Student: The target is the RNase H type-1 domain of the Gag-Pro-Pol polyprotein from sheep pulmonary adenomatosis virus.

Target sequence: IPEATLIFTDGSSNGTAALIINHQTYYAQTSFSSAQVVELFAVHQALLTVPTSFNLFTDSSYVVGALQMIETVPIIGTTSPEVLNLFTLIQQVLHCRQHPCFFGHIRAHSTLPGALVQGNHTADVLTKQVFF

Starting antibody Fv, numbered sequentially along each chain: VH: QVQLQQSGPRLVRPSQTLSLTCAISGDSEDDALIIWSWIRQSPSRGLEWLGRTSYINEWTDDYAVSVKSRITVNPDTSRNQFTLQLNSVTPEDTALYYCARTLNPPGRFLFAFGYWGQGTLVTVSS VL: QSALTQPASVSGSPGQSITISCTGTSSDFGNFYGISWYQQHPDKAPKVLLYEVNKPPSGVSSRFSGSKSGNTASLTISGLQAEDQADYHCSSYAFLLRYVFGGGTKLTVL

A model of the two together, with the target as the first chain:
């Protein structure tokens, strides 16, 4: 999305979610133990924080894959209650947002902010994407 | 270190515009995400968030539904201050008005009002 | 109207612990970590006690602690002191990009 806010997210198995919004780093500490859950939490925090259009990039293919399926979210019997709750919250925010947003998965080790500042190389490293 | 200093008139007549200014000092360079708000307090309604102006790549405004037809919040980055204008006031707008800024320390992500002005009691009467 | 429900008043004696509850809807608590608590002495502006449910900013005593379960957040004040006599407000930053406050709780230290 042209002129949209640039966001990077990352989550760790120690429960820390990181958001980089226009080159500044923000943290939230959670009690979640799965890096995948923490990364999904970081996406939810970005949705709550940035009301305007944004382009969000993550090295979590799980998160972008989950977002691609969010509108058809099947009831998955093996999905943890934490993940189901986060999906529900994300669905609610996406339904209520008034500005478009983009989510892209980029390969690990290419998530450095400098790589994006150096021009259009980001498009060459995207493996998954979804637009809302 | 961050301090919010409010100024503005304390008596406003009905149908006029309430105008308040909040000057921020001690806050300097962390400008990737700015959220500046106005909140008022009355005995009948308690604390009531009125609106904000925010900077993330651009300035945007969000206002409470109850006042959104009458309110404007304007940033003035050259003076590191912001204003509240509330049009067409009635006696129900009599309240203690606060400006506030989020607590946003480096490396932490917060949605709390960490810095408050001293408050300005504005009375609306003829 | 406030969207968050707090008891109107609570009381305790010096040295005791007290807990103040704050209850909202699932929509009000959609941001689990957007819960904050404020202390307000008479004729003073509110002062943040806790952010992100249970985290104190610099200079806030460890006597103040917070928790959240479901749609209820709690502020616990241990070792009550006379200067704790004040009004206490909870707030939440929920989805739909709005802030909501509780109605406030007056703490009396007997």
């Amino acid at each position: 999305i042209p002129e949209a806010t640039l966001i990077f997210t990352d989550g760790s198995s120690n429960g820390t979610a990181a958001l980089i919004i226009n080159h500044q780093t923000y943290y939230a500490q959670t009690s979640f133990s799965s890096a995948q859950v923490v990364e999904l939490f970081a996406v939810h925090q970005a949705l709550l924080t940035v009301p305007t259009s944004f382009n969000l990039f993550t090295d979590s293919s799980y998160v972008v894959g989950a977002l691609q399926m969010i509108e058809t979210v099947p009831i998955i019997g093996t999905t943890s209650p934490e993940v189901l709750n986060l999906f529900t919250l994300i669905q609610q925010v996406l339904h209520c947002r008034q500005h478009p947003c983009f989510f892209g998965h980029i390969r690990a080790h290419s998530t450095l902010p400098g790589a994006l500042v150096q021009g259009n190389h980001t498009a060459d490293v995207l493996t998954k994407q979804v637009f809302f | 270190q961050v301090q919010l200093q409010q100024s503005g008139p304390r008596l406003v007549r009905p149908s006029q515009t309430l105008s308040l200014t909040c000057a921020i000092s001690g806050d300097s360079e962390d400008d990737a995400l700015i959220i500046w708000s106005w909140i008022r307090q009355s005995p009948s309604r308690g604390l009531e968030w009125l609106g904000r102006t925010s900077y993330i790549n651009e300035w945007t405004d969000d206002y409470a539904v109850s006042v959104k037809s009458r309110i404007t919040v304007n940033p003035d980055t050259s003076r590191n201050q912001f204003t509240l204008q509330l049009n067409s006031v009635t006696p129900e707008d009599t309240a203690l008005y606060y400006c506030a800024r989020t607590l946003n320390p480096p490396g932490r992500f917060l949605f709390a009002f960490g810095y408050w002005g001293q408050g300005t009691l504005v009375t609306v009467s003829s | 109207q406030s969207a968050l429900t707090q008891p109107a008043s609570v009381s305790g004696s010096p040295g005791q612990s007290i807990t103040i509850s704050c209850t909202g809807t699932s929509s009000d608590f959609g941001n689990f970590y957007g819960i904050s608590w404020y202390q307000q002495h008479p004729d003073k502006a509110p002062k943040v006690l806790l952010y992100e449910v249970n985290k104190p900013p610099s200079g806030v005593s460890s006597r103040f602690s917070g928790s959240k379960s479901g749609n209820t957040a709690s502020l616990t004040i241990s070792g009550l002191q006379a200067e704790d006599q004040a009004d206490y407000h909870c707030s939440s930053y929920a989805f739909l990009l709005r802030y909501v406050f509780g109605g406030g709780t007056k703490l009396t230290v007997l």

All structures and effects here come from computation rather than experiment.

What happens in the first trial, with heavy Thr102 to Val, light Asn31 to Asp and light Phe95 to Arg?

Tutor: Computed binding stays equally poor. Neither design settles into a reliable position on the target, so there are no contacts to compare. The start remains the reference, the best design so far, on which each trial builds.

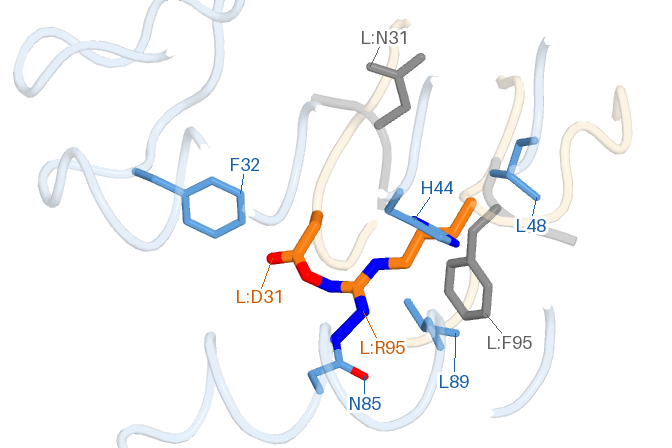
Light Phe95 to Arg and Asn31 to Asp near target Leu48 and Leu89, with the old binder overlaid on the new pose (old side chains gray, new orange, target blue). Each close-up shows one of several predicted models, with close polar atoms joined by dashes; a bond that most other predictions lack is treated as absent in the text.

Student: What about heavy Pro105 to Glu, light Gly30 to Glu and light Phe95 to Arg?

Tutor: This design is predicted to bind far better and becomes the reference. A defined pose appears: light Glu30 rests against target Leu89, and light Arg95 lies along target Gln92 and hydrogen-bonds to it. Both long side chains plausibly help by reaching this helical surface, while heavy Glu105 makes no lasting contact. None earns sole credit, and light Arg95 does not rescue the previous trial.

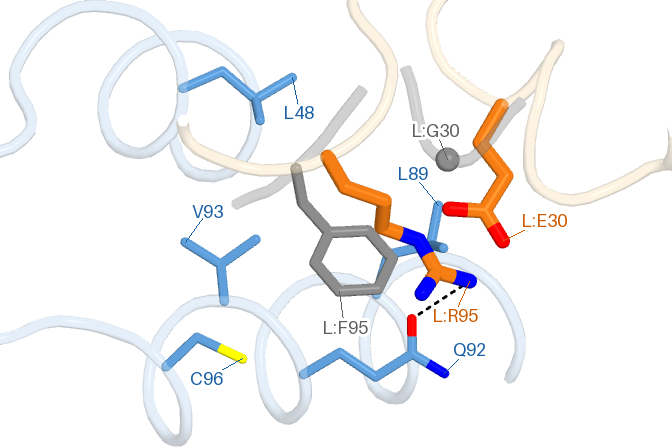
Light Phe95 to Arg and Gly30 to Glu, with target Leu89 and Gln92.

Student: And heavy Ala32 to Tyr, light Asn31 to Tyr and light Tyr93 to Phe?

Tutor: Computed binding goes down. Heavy Tyr32 gains hydrogen bonds to target Ile21 and Tyr26. However, light 31 loses its bond to target Gln45, and light Phe93 lacks the hydroxyl that bonds to the backbone of target Leu48. Added aromatic packing apparently fails to make up for these polar links.

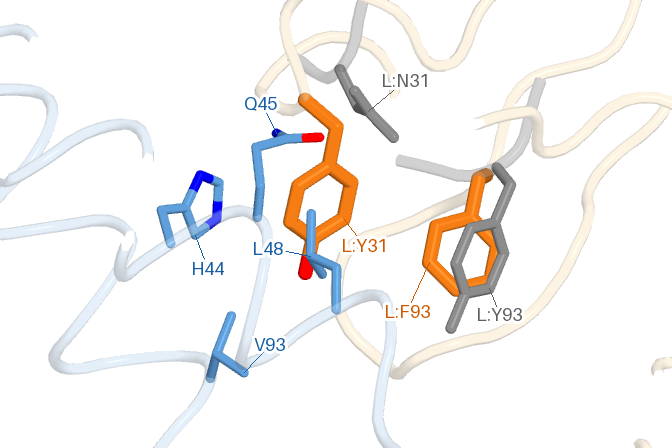
Light Asn31 to Tyr and Tyr93 to Phe, with target Gln45 and Leu48.

Student: How do heavy Ala32 to Gln, heavy Arg52 to Asn and light Asn31 to Met fare?

Tutor: The predicted effect is negative. Heavy Gln32 leans on target Gln24, and heavy 52 gives up only a faint contact. Light Met31 touches target Leu48 and Thr49 but lacks asparagine's amide, so the bond to target Gln45 disappears again, which may contribute.

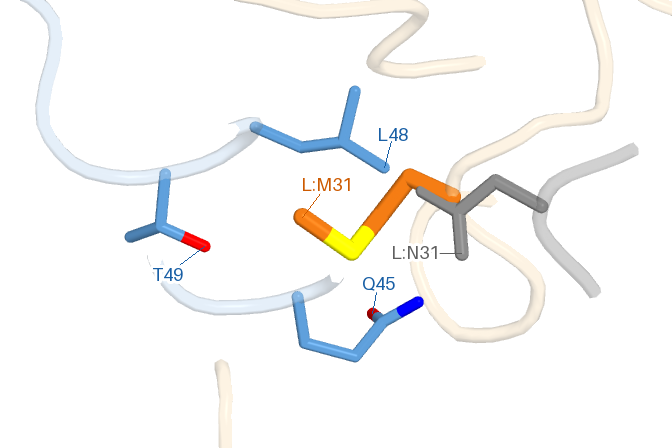
Light Asn31 to Met, with target Gln45, Leu48 and Thr49.

Student: What comes of heavy Ala32 to Asp, heavy Gly107 to Asn and light Arg95 to Tyr?

Tutor: Computed binding drops sharply, and no dependable pose remains. The arginine that bonds to target Gln92 is gone, and heavy 107, beside the target strand from Thr25 to Tyr27, may have no room for a side chain. These possible causes cannot be separated.

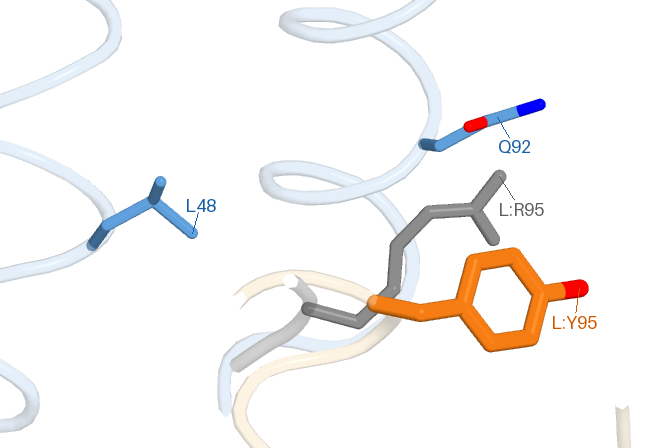
Light Arg95 to Tyr, with target Leu48 and Gln92.

Student: And light Asn31 to Asp with light Leu97 to Asn?

Tutor: The pair is predicted to bind far worse, with no trustworthy placement. Light Leu97 has no stable contact in the reference, so suspicion falls on light 31. Aspartate adds a charge beside target Leu48, and its side chain cannot donate a hydrogen bond to target Gln45.

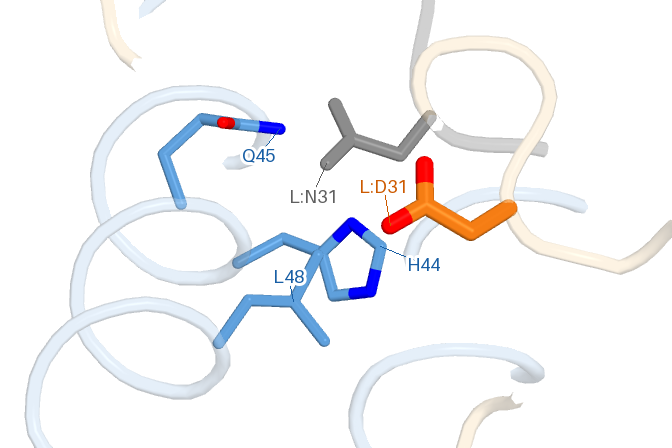
Light Asn31 to Asp, with target His44, Gln45 and Leu48.

Student: What do heavy Ile56 to Val and light Glu30 to Val do?

Tutor: Computed binding goes up, making this the reference. Heavy Ile56 sits against target Thr5 and Val50; the smaller valine keeps the Thr5 contact and forms backbone hydrogen bonds to target Thr5 and Thr52, perhaps because its loop can approach more closely. Light Val30 touches target His44 as well as Leu89. The gain comes although light Arg95 loses its bond to target Gln92.

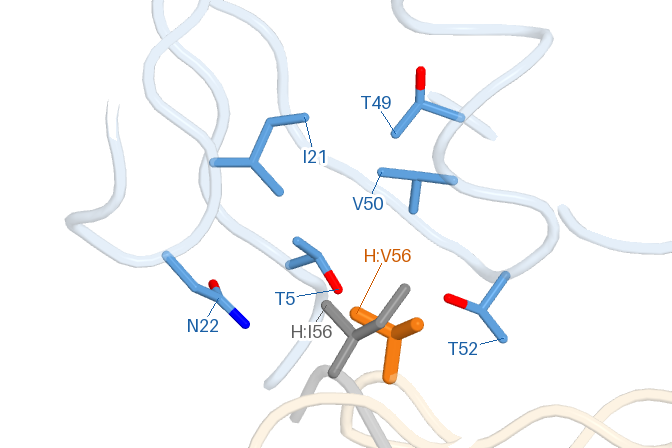
Heavy Ile56 to Val, with target Thr5, Val50 and Thr52.

Student: How about heavy Asp30 to Thr with heavy Val56 to Ile?

Tutor: That is predicted to bind worse. The pose shifts, heavy 56 trades its two backbone bonds for one to target Asn22, and heavy Asn57 and Glu58 lose their bonds to target Thr5 and Ser53. Heavy 30 has no lasting contact either way, so isoleucine's extra bulk is the likelier cause.

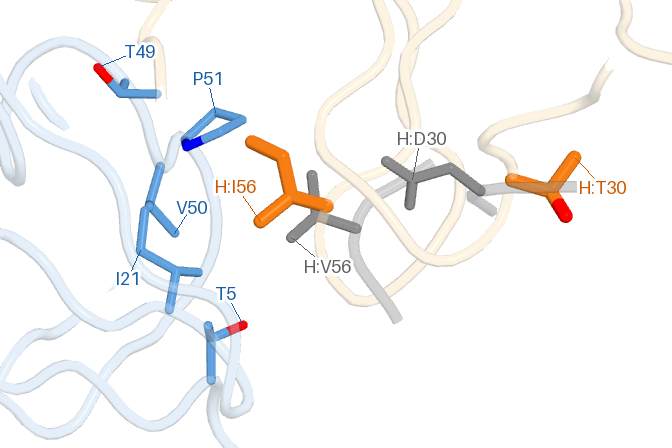
Heavy Val56 to Ile and Asp30 to Thr, with target Thr5 and Val50 and the old binder overlaid on the new pose.

Student: What follows from heavy Ala32 to Asn, light Val30 to Glu and light Leu97 to Asn?

Tutor: The predicted effect is slightly positive, and all three substitutions carry forward. Light Asn97 merely grazes target Cys96, whereas leucine packs against target Leu48, Val93 and Cys96. Light Glu30 keeps only target Leu89, and heavy Asn32 has no steady partner. Neighboring light Leu96 gains target Pro51 and Arg97, which may offset the losses.

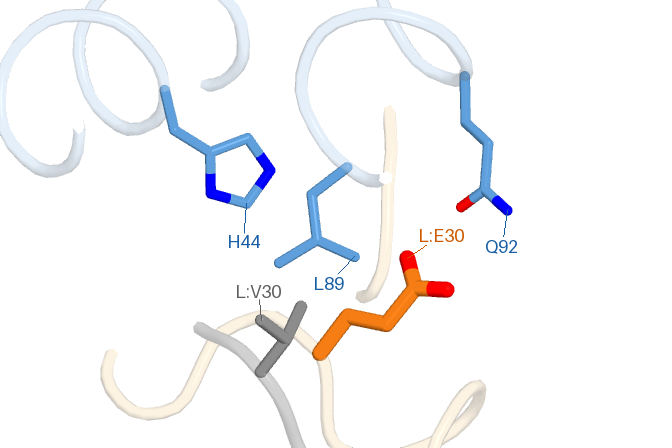
Light Val30 to Glu, with target His44, Leu89 and Gln92.

Student: And heavy Val56 to Ser, heavy Thr60 to Phe and light Leu96 to Ile?

Tutor: Computed binding falls steeply. Heavy Ser56 still bonds to target Thr5 and Thr52, but heavy Phe60, lacking a hydroxyl, loses the bond to target His99. Heavy Asn57 and Glu58 lose their bonds too, and light Ile96 exchanges target Val93 and Cys96 for Leu48. The disrupted polar network is a plausible explanation.

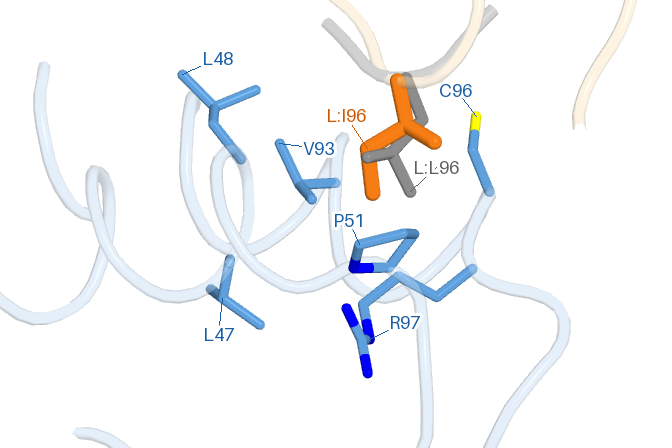
Light Leu96 to Ile, with target Leu48, Pro51, Val93 and Cys96.

Student: What about heavy Glu58 to Thr and light Glu30 to Thr?

Tutor: The predicted effect is strongly negative. Heavy Glu58 bonds to both the backbone and side chain of target Ser53, which threonine seems too short to reach. The bonds from heavy Val56 to target Thr52 and heavy Thr60 to target His99 also vanish. Light Thr30 keeps target Leu89 and adds Asn85, so the heavy substitution looks more responsible.

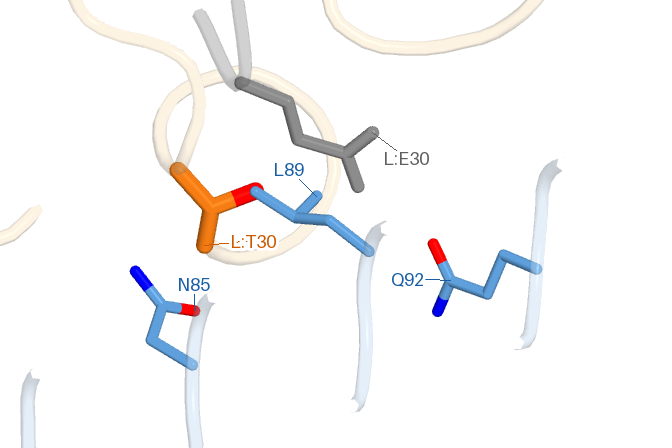
Light Glu30 to Thr, with target Asn85, Leu89 and Gln92.

Student: How do heavy Val56 to Asn, heavy Phe109 to Arg and light Asn97 to Ile turn out?

Tutor: This design is predicted to bind far worse and cannot be placed reliably. In the reference, heavy Phe109 nestles among target Leu19, Tyr26, Ala28 and Gln45. A charged arginine probably suits that largely nonpolar patch badly, though the other substitutions may contribute.

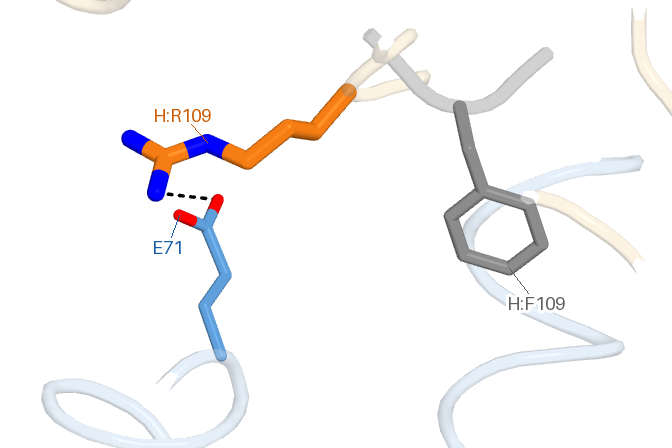
Heavy Phe109 to Arg, with target Glu71 and the old binder overlaid on the new pose.

Student: And heavy Asn57 to Tyr, light Leu96 to Ile and light Asn97 to Ile?

Tutor: Computed binding goes down, and the antibody sits differently. Heavy 57 leaves target Thr5 to bond with Ser12 and Asn14, while both light positions move from target Cys96 to Tyr26. With the pose rearranged, the contacts single out no cause.

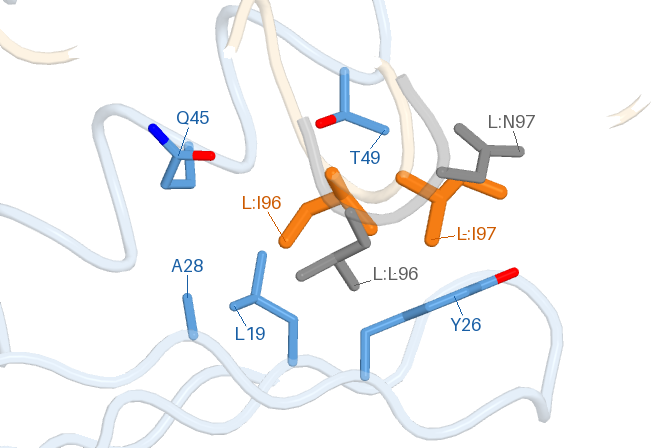
Light Leu96 to Ile and Asn97 to Ile, with target Tyr26 and the old binder overlaid on the new pose.

Student: What does light Tyr33 to Phe do?

Tutor: It is predicted to bind better and becomes the reference. The ring stays against target Ala28 and Phe41, while the hydrogen bond to the backbone of target Gln29 disappears. This lone substitution owns the gain. Perhaps shedding water from the hydroxyl costs more than its bond repays, though the contacts do not establish that.

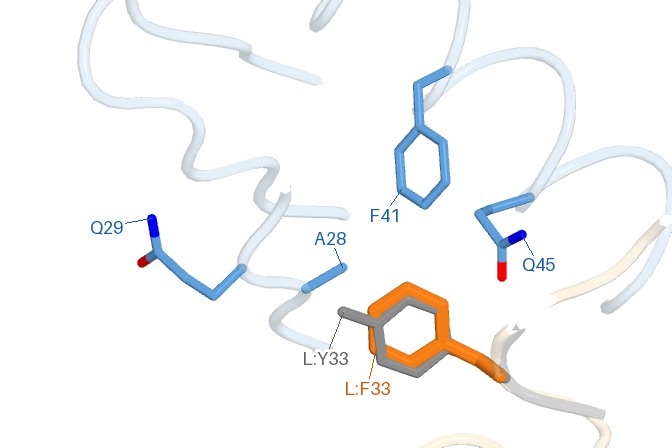
Light Tyr33 to Phe, with target Ala28, Gln29 and Phe41.

Student: Which design is best overall?

Tutor: That one, which is predicted to bind far better than the start, with moderate confidence in its interface. It carries heavy Ala32 to Asn, Ile56 to Val and Pro105 to Glu, plus light Gly30 to Glu, Tyr33 to Phe, Phe95 to Arg and Leu97 to Asn.

Final sequence: VH: QVQLQQSGPRLVRPSQTLSLTCAISGDSEDDNLIIWSWIRQSPSRGLEWLGRTSYVNEWTDDYAVSVKSRITVNPDTSRNQFTLQLNSVTPEDTALYYCARTLNEPGRFLFAFGYWGQGTLVTVSS VL: QSALTQPASVSGSPGQSITISCTGTSSDFENFFGISWYQQHPDKAPKVLLYEVNKPPSGVSSRFSGSKSGNTASLTISGLQAEDQADYHCSSYARLNRYVFGGGTKLTVL

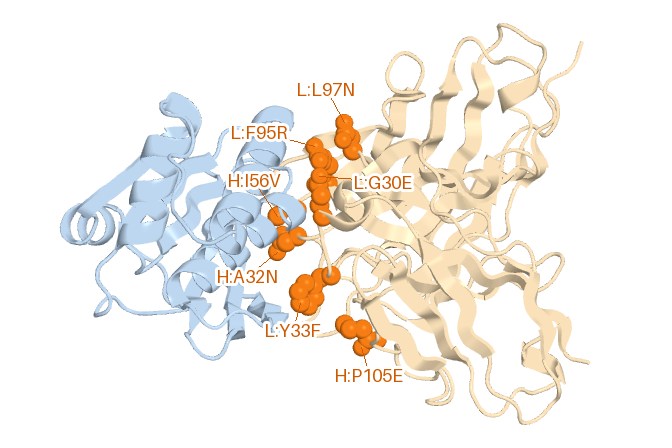
The final complex, with the target pale blue, the binder pale orange and side chains that differ from the start as orange spheres.

Student: What does this target want from a binder?

Tutor: The predictions favor a closely fitting, hydrogen-bonded second heavy loop: compact Val56 and Asn57 at target Thr5, long Glu58 reaching target Ser53, and the hydroxyl of Thr60 at target His99. They favor nonpolar packing nearby, with heavy Phe109 on target Leu19 and Tyr26, light Phe33 on target Ala28 and Phe41, and light Leu96 on target Pro51 and Cys96. Polar light Asn31, Tyr93 and Arg95 bond to the target helices at Gln45, Leu48 and Gln92, while small heavy Gly107 pairs backbone to backbone with target Tyr27.

They disfavor extra bulk at heavy 56, 57, 60 or 107, a short side chain at heavy 58, a positive charge at heavy 109, and replacing light Asn31 or Leu96. These cautions come from combined substitutions, so each remains an inference.